# Minibinder variants against a Bacteroidota XRE family regulator

The target is an XRE family transcriptional regulator from Bacteroidota, possibly a single domain of it. Every structure and binding effect described here is computed, not measured.

Target sequence: MESPSHLRHIGAMVKQAREYRGLSQEKLAENAALRRATIVDIELGKTNFEINTLVRIASALNFYLDVNLTPAD

Starting design: EMIVKEEEGNLERFAFLSRDEDYTIVSPFVIDLKGGDPSEPGRLVLGFKRFPLPKSEEEAKEKAKEIADEFFEEYRKAREEEEELLSQ

The two are predicted to dock like this:
């Protein structure tokens, strides 16, 4: 069974934001005080993480994180 | 799969498409540099939407792009309102 779409999509977003800033996975992990393997797993959508982890990653990339909820159909 | 990657001014806009059981999932997101100063914090904006029963792959992509474009337009409007309020 594949990883849930939200984890894969959030992971892809993290990768795009990291590449936008020109950081390696190792440098991002260092800035976010995380293991490099954790960044790798997050970007691949392989791990379920706490929301605070995502906020720390965004902060390490010098972004405020803005999450939007949309009504269900 | 990335179905949108566009750059316009200080915005980069992306959308990802995937499929979960009975739904097609589209996740638009925006990298917003606001005033364009790389030393200032930007904004990383996340959206998530799903729609039922995937149609043909081509039809699913077209619908997902429409959903993503709506998200991008809603964000643009929200930014304009924010700027207007801050200018008071």
């Amino acid at each position: 069974m594949e990883s849930p779409s939200h984890l894969r999509h959030i992971g892809a977003m993290v990768k795009q934001a990291r590449e936008y800033r020109g950081l390696s996975q190792e440098k991002l992990a260092e800035n976010a005080a995380l293991r490099r393997a954790t960044i790798v797993d997050i970007e691949l959508g392989k791990t379920n993480f706490e929301i605070n982890t995502l906020v720390r990653i965004a902060s390490a990339l010098n972004f405020y994180l803005d999450v939007n909820l949309t009504p269900a159909d | 799969e990335m179905i949108v990657k566009e750059e316009e001014g200080n915005l980069e806009r992306f959308a990802f498409l995937s499929r979960d059981e009975d739904y097609t999932i589209v996740s638009p997101f925006v990298i917003d540099l606001k005033g364009g100063d790389p030393s200032e914090p930007g904004r990383l904006v996340l959206g998530f939407k799903r729609f039922p029963l995937p149609k043909s792959e081509e039809e699913a992509k077209e619908k997902a792009k429409e959903i993503a474009d709506e998200f991008f337009e809603e964000y643009r409007k929200a930014r304009e309102e924010e700027e207007e309020l801050l200018s008071q």

The 88-residue minibinder pairs its fourth strand, through the backbones of Gly42, Leu44 and Leu46, with the target segment from Asn62 to Asn68. Its second and third strands cover the target helix carrying His9, Met13 and Tyr20. Each variant is built on the reference, the best design so far. Residues belong to the binder unless marked as the target's.

## 1. Val45Ser, Leu46Met

Val45 rests on target Asp66, while Leu46 meets target Met13, Leu65 and Val67. The modelled interface is likely better than the starting one, and this variant becomes the reference. Ser45 hydrogen-bonds to target Asp66 and Asn68, and Met46 reaches target His9, Ile10 and Met13, though with less backbone pairing. A hydroxyl plausibly suits those polar neighbours, but either mutation could be responsible.

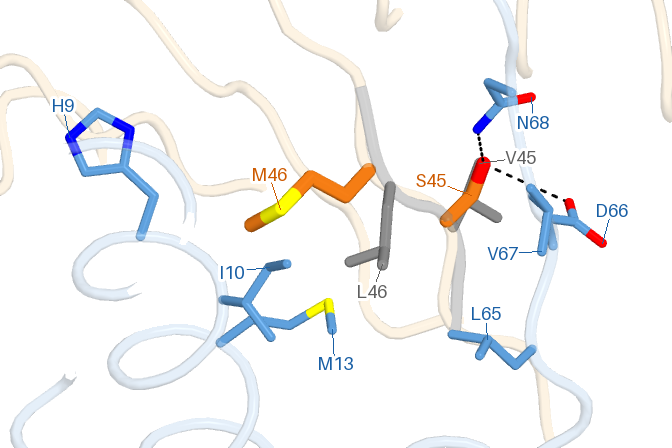
Leu46Met and Val45Ser near target Ile10, Met13, Asp66 and Asn68, with old side chains gray, new ones orange and target residues blue. Only one of the repeated predictions is pictured each time, with dashes for its possible hydrogen bonds; the text follows the consensus of the predictions, so the two can differ.

## 2. Ile31Asp, Glu40Pro, Ser45Ala

Ile31 lies against target Gln16, Ala17, Tyr20 and Phe63. Glu40 grazes target Arg21 and Asn62, and Ser45 bonds to target Asp66 and Asn68. Predicted affinity falls steeply. No reliable pose emerges, so the new contacts are unknown. Burying a carboxylate in the largely hydrophobic patch at Ile31 is one likely cost.

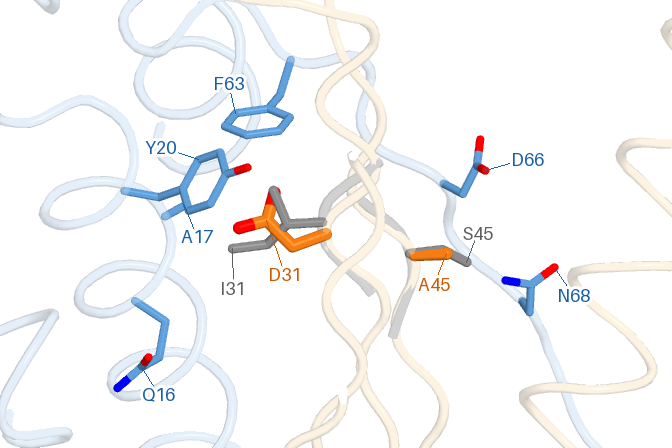
Ile31Asp and Ser45Ala with target Ala17, Tyr20, Phe63, Asp66 and Asn68.

## 3. Asp32Glu, Arg43Glu, Ser45Asp

Asp32 brushes target Phe63, Arg43 forms a salt bridge with target Asp66, and Ser45 bonds to that same aspartate. The variant is predicted to bind far less strongly than the reference. Glu32 remains peripheral, but Glu43 puts a negative charge beside target Asp66, and Asp45 holds no stable contact. Repulsion probably replaces attraction.

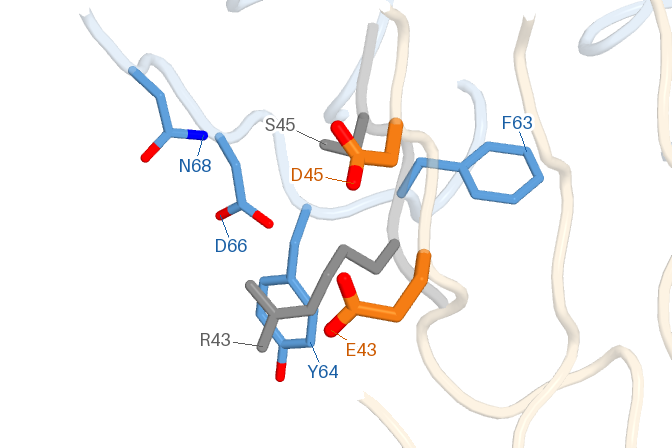
Arg43Glu and Ser45Asp near target Asp66 and Asn68.

## 4. Ile25Asp, Ser45Val, Met46Leu

Ile25 covers target Ser5 and His9. The other two mutations restore the starting residues, replacing Ser45 beside target Asp66 and Met46 against target His9, Ile10 and Met13. The expected effect on affinity is detrimental. Asp25 bonds to target Ser5 but leaves target His9, as does Leu46, and Val45 cannot make the serine's hydrogen bonds. Any of these losses may contribute.

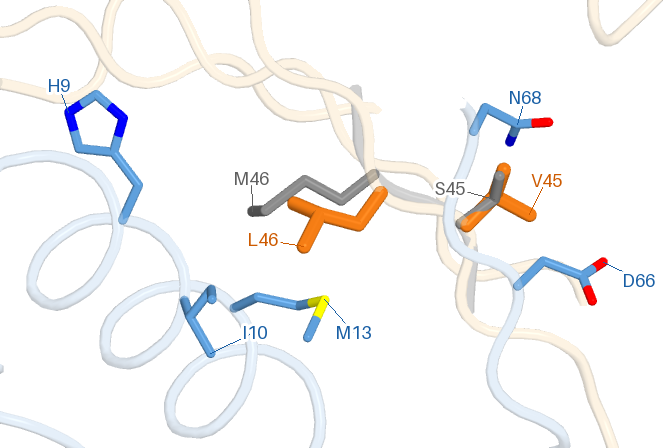
Met46Leu and Ser45Val with target His9, Ile10, Met13, Asp66 and Asn68.

## 5. Glu7Lys, Ser18Asp

Glu7 has no lasting contact, and Ser18 hydrogen-bonds to target Ser5 and His9. The modelled interface is about as good as the reference's, and the reference stays. Lys7 is also unengaged. Asp18 keeps the bond to target Ser5 and trades target His9 for a salt bridge with target Arg8, perhaps an even exchange.

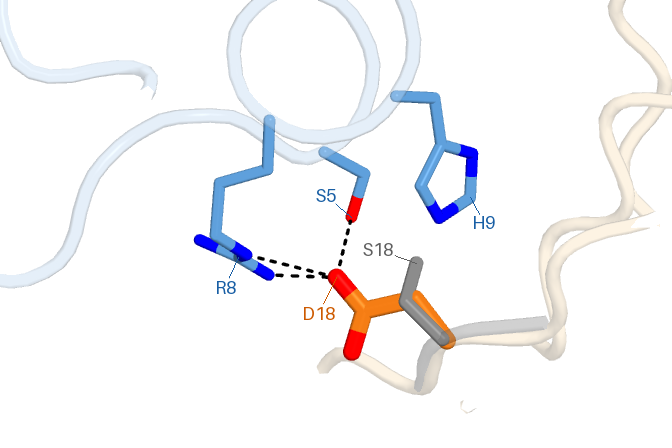
Ser18Asp beside target Ser5, Arg8 and His9.

## 6. Glu12Lys, Lys49Val

Glu12 leans on target Tyr20, and Lys49 forms a salt bridge with the target's terminal Asp73. With these mutations, predicted affinity climbs, giving a new reference. Val49 gives up the bridge, while Lys12 stays on the tyrosine, which now also engages Glu7 and Phe14. Lysine's long, positively charged side chain may suit the aromatic ring and help organize its neighbours.

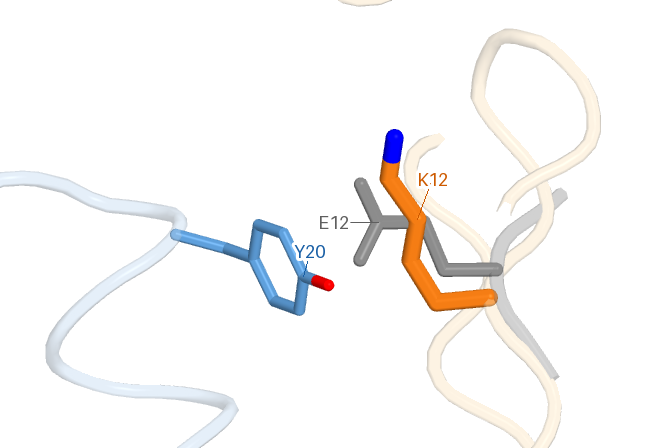
Glu12Lys against target Tyr20.

## 7. Leu17Gln, Leu44Ile

Leu17 skims target His9, and Leu44 sits on target Ala17 and Phe63. The variant is predicted to bind about as strongly as the reference and is not kept. Gln17 stays marginal. Ile44 shifts to target Met13, Phe63 and Leu65 with its backbone pairing intact, suggesting that either aliphatic shape fits.

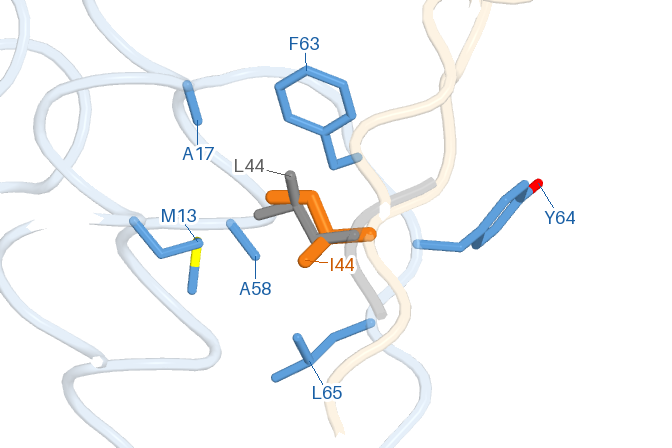
Leu44Ile among target Met13, Ala17, Phe63 and Leu65.

## 8. Lys12Leu, Ile31Trp

Both original residues touch target Tyr20, and Ile31 also meets target Gln16, Ala17 and Phe63. The expected effect on affinity is strongly detrimental. The replacements keep those partners, but Glu7 and Phe14 lose the tyrosine. Tryptophan may crowd the patch, or the lysine may be missed, and the contacts do not settle which.

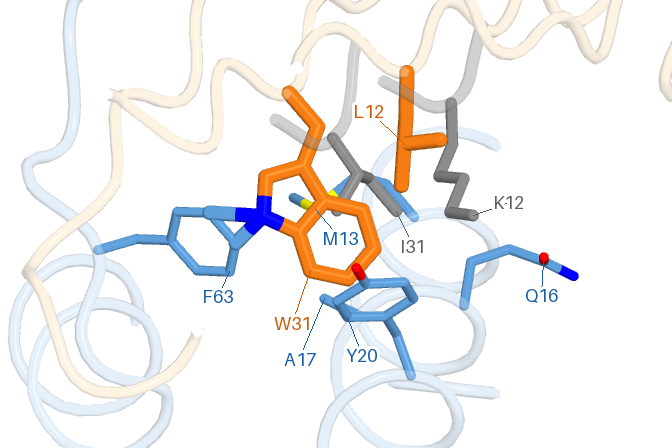
Ile31Trp and Lys12Leu around target Gln16, Ala17, Tyr20 and Phe63.

## 9. Lys12Tyr, Leu17Ser, Ser18Leu

Lys12 rests on target Tyr20, Leu17 hardly reaches target His9, and Ser18 bonds to target Ser5 and His9. The predicted interface is much worse than the reference's. Without a dependable pose, the cause is uncertain, though leucine cannot supply the hydroxyl's hydrogen bonds at position 18.

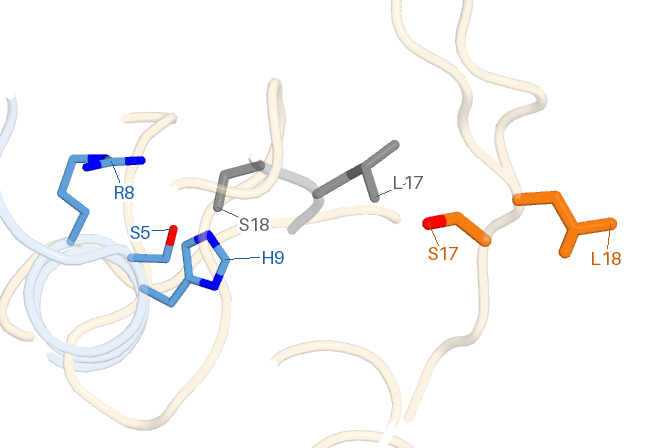
Ser18Leu and Leu17Ser near target Ser5, Arg8 and His9, with the variant laid onto the earlier design's pose.

## 10. Leu33Phe, Arg43Tyr, Ser45Asn

Leu33 contacts target Tyr20 and Phe63. Arg43 lies on target Tyr64 and bridges to target Asp66, while Ser45 bonds to target Asp66 and Asn68. Modelled affinity drops sharply. Phe33 adds target Arg21 and Asn45 keeps the polar bonds, but Tyr43 retains only target Tyr64. The lost salt bridge is a plausible cause, as is the departure of Glu7 and Phe14 from target Tyr20.

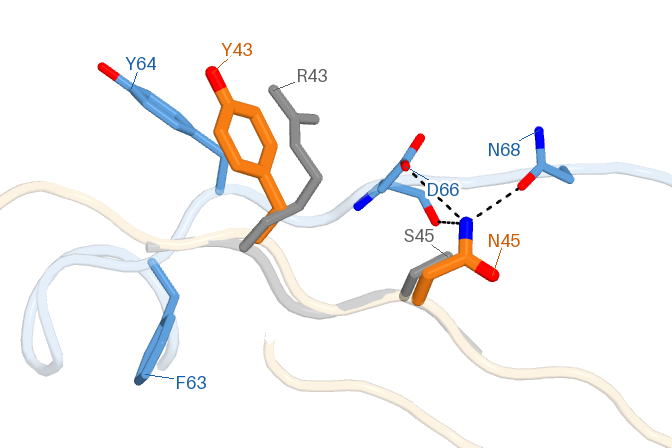
Ser45Asn and Arg43Tyr with target Tyr64, Asp66 and Asn68.

## 11. Lys12Glu, Glu40Gln

Lys12 lies on target Tyr20, and Glu40 is at the fringe of target Arg21 and Asn62. The variant is predicted to bind less strongly than the reference. Gln40 makes a backbone hydrogen bond to target Asn62, but Ser39 loses one. Glu12 still touches the tyrosine, while Glu7 and Phe14 let go. This mirrors variant 6 and points to Lys12 as helpful, without isolating it.

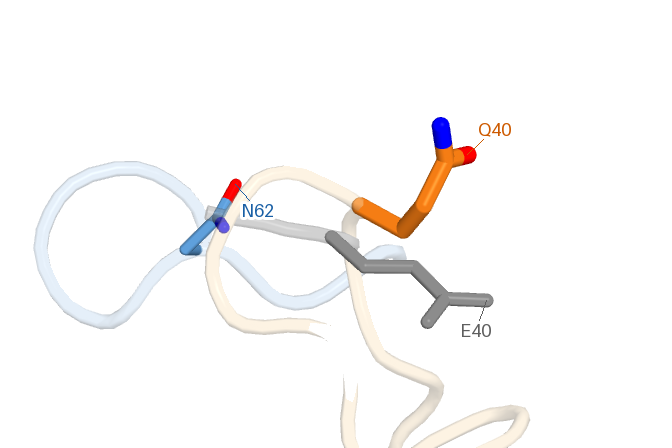
Glu40Gln beside target Asn62.

## 12. Lys5Arg, Glu40Ser

Lys5 only brushes target Tyr20, and Glu40 is similarly loose near target Arg21 and Asn62. No appreciable effect on affinity is expected, so the reference stands. Arg5 hydrogen-bonds to target Gln16, and the Ser40 backbone to target Asn62. Such peripheral bonds may gain little over bonds to water.

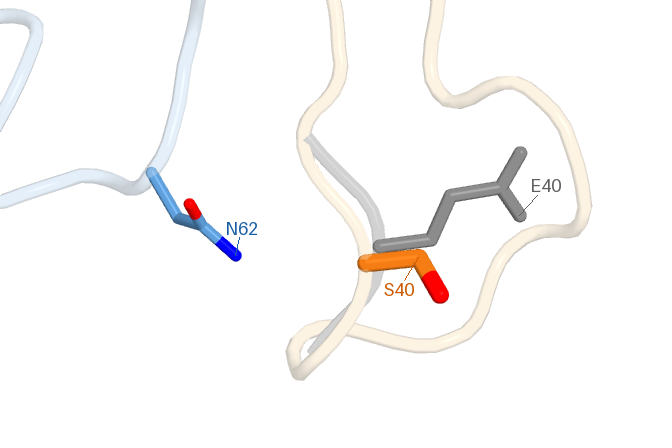
Glu40Ser beside target Asn62.

## 13. Lys5Arg, Ile25Leu, Met46Ile

Lys5 grazes target Tyr20, Ile25 covers target Ser5 and His9, and Met46 meets target His9, Ile10 and Met13. The modelled interface is likely better, and all three mutations enter the reference. Arg5 remains marginal, while Leu25 adds target His6. Ile46 contacts target Ile10, Met13 and Val67 and restores backbone pairing with target Asp66 and Asn68. The Phe48 backbone also bonds to target Thr70. Isoleucine's preference for strands may help, although its share is not separable.

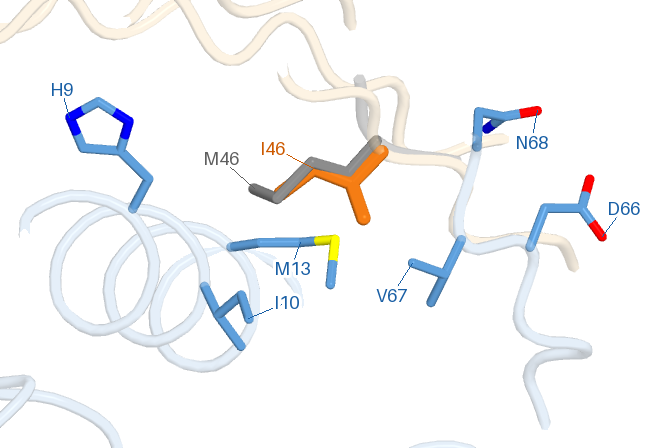
Met46Ile among target Ile10, Met13, Asp66, Val67 and Asn68.

## 14. Gly42Thr, Phe71Ser

Gly42 pairs with the backbone of target Asn62 and Tyr64, and Phe71 rests on target Asn68. With these mutations, predicted affinity falls a long way. Thr42 reaches target Arg21 and Phe63 but loses the pairing with target Asn62, and Ser71 disengages. A side chain at 42 may disturb the strand's entry, and removing a large aromatic could also loosen the binder's fold.

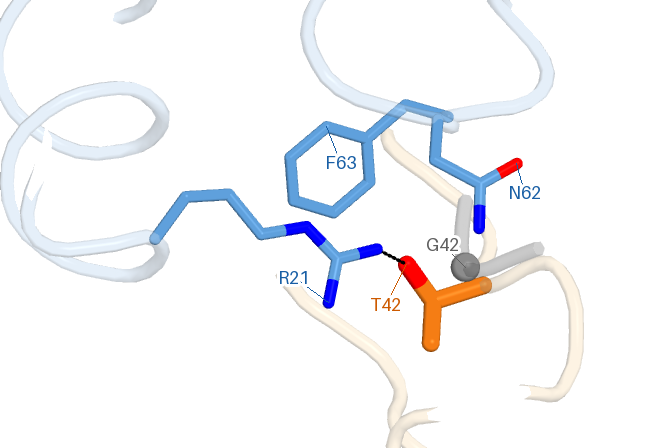
Gly42Thr with target Arg21, Asn62 and Phe63.

## 15. Glu7Arg, Lys12Arg, Ser18Pro

Glu7 bonds to target Tyr20, Lys12 lies against it, and Ser18 bonds to target His9. The variant is predicted to bind far more weakly than the reference. Arg12 keeps the tyrosine, but Arg7 loses it. Pro18 touches target Ser5 and His9 without hydrogen bonding, and Asp20 releases target Ser5. Proline, lacking a backbone NH, may distort this strand.

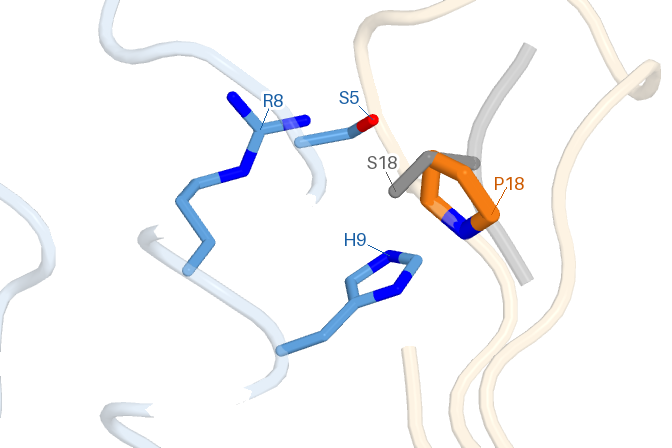
Ser18Pro near target Ser5, Arg8 and His9.

## 16. Ser45Tyr, Phe48Leu

Ser45 touches target Asp66 and bonds to target Asn68. Phe48 covers target His6 and Ile10, and its backbone bonds to target Thr70. The expected effect on affinity is detrimental. Tyr45 keeps both partners, but Leu48 retains only target His6, and Ile46 slips off target Ile10 and Val67. The smaller side chain at 48 may leave this hydrophobic patch underfilled.

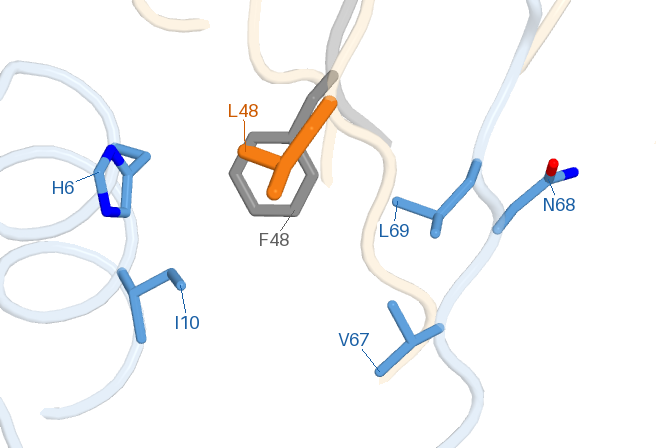
Phe48Leu with target His6, Ile10, Val67, Asn68 and Leu69.

## The resulting design

Variant 13 is the best overall, with a confidently modelled interface and predicted binding far better than the start's. It carries Lys5Arg, Glu12Lys, Ile25Leu, Val45Ser, Leu46Ile and Lys49Val.

Final sequence: EMIVREEEGNLKRFAFLSRDEDYTLVSPFVIDLKGGDPSEPGRLSIGFVRFPLPKSEEEAKEKAKEIADEFFEEYRKAREEEEELLSQ

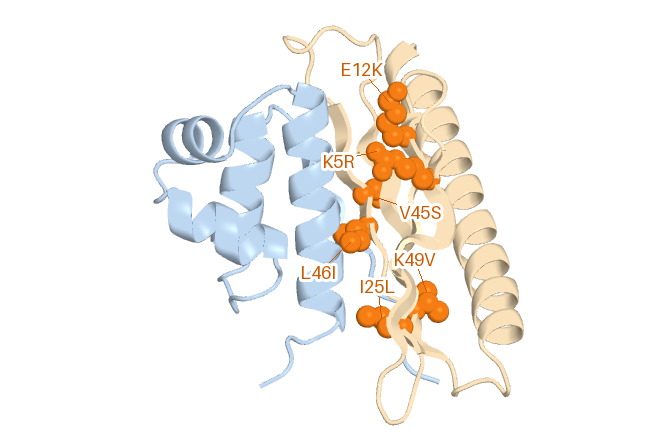
The whole final complex, with the target pale blue, the binder pale orange and side chains that differ from the start as orange spheres.

## What the target wants

Because the mutations come in groups, preferences at single positions are inferences. The predictions favor a strand paired along target Asn62 to Asn68, with glycine at 42 and aliphatic residues at 44 and 46 facing target Ile10, Met13, Phe63 and Val67. The strand's other face prefers Arg43 beside target Asp66 and a small polar Ser45 by target Asn68.

Over the target helix, they favor Ile31 and Leu33 against target Tyr20 and Phe63, with Lys12, Phe14 and Glu7 around the tyrosine. Near target Ser5, His6 and His9, they favor Leu25, Phe48 and a small hydrogen-bonding residue at 18.

They argue against acidic residues at 43 and 45, charge or extra bulk at 31, leucine or proline at 18, and smaller replacements for Phe48 or Phe71. Extra hydrogen bonds at the rim bring little predicted benefit.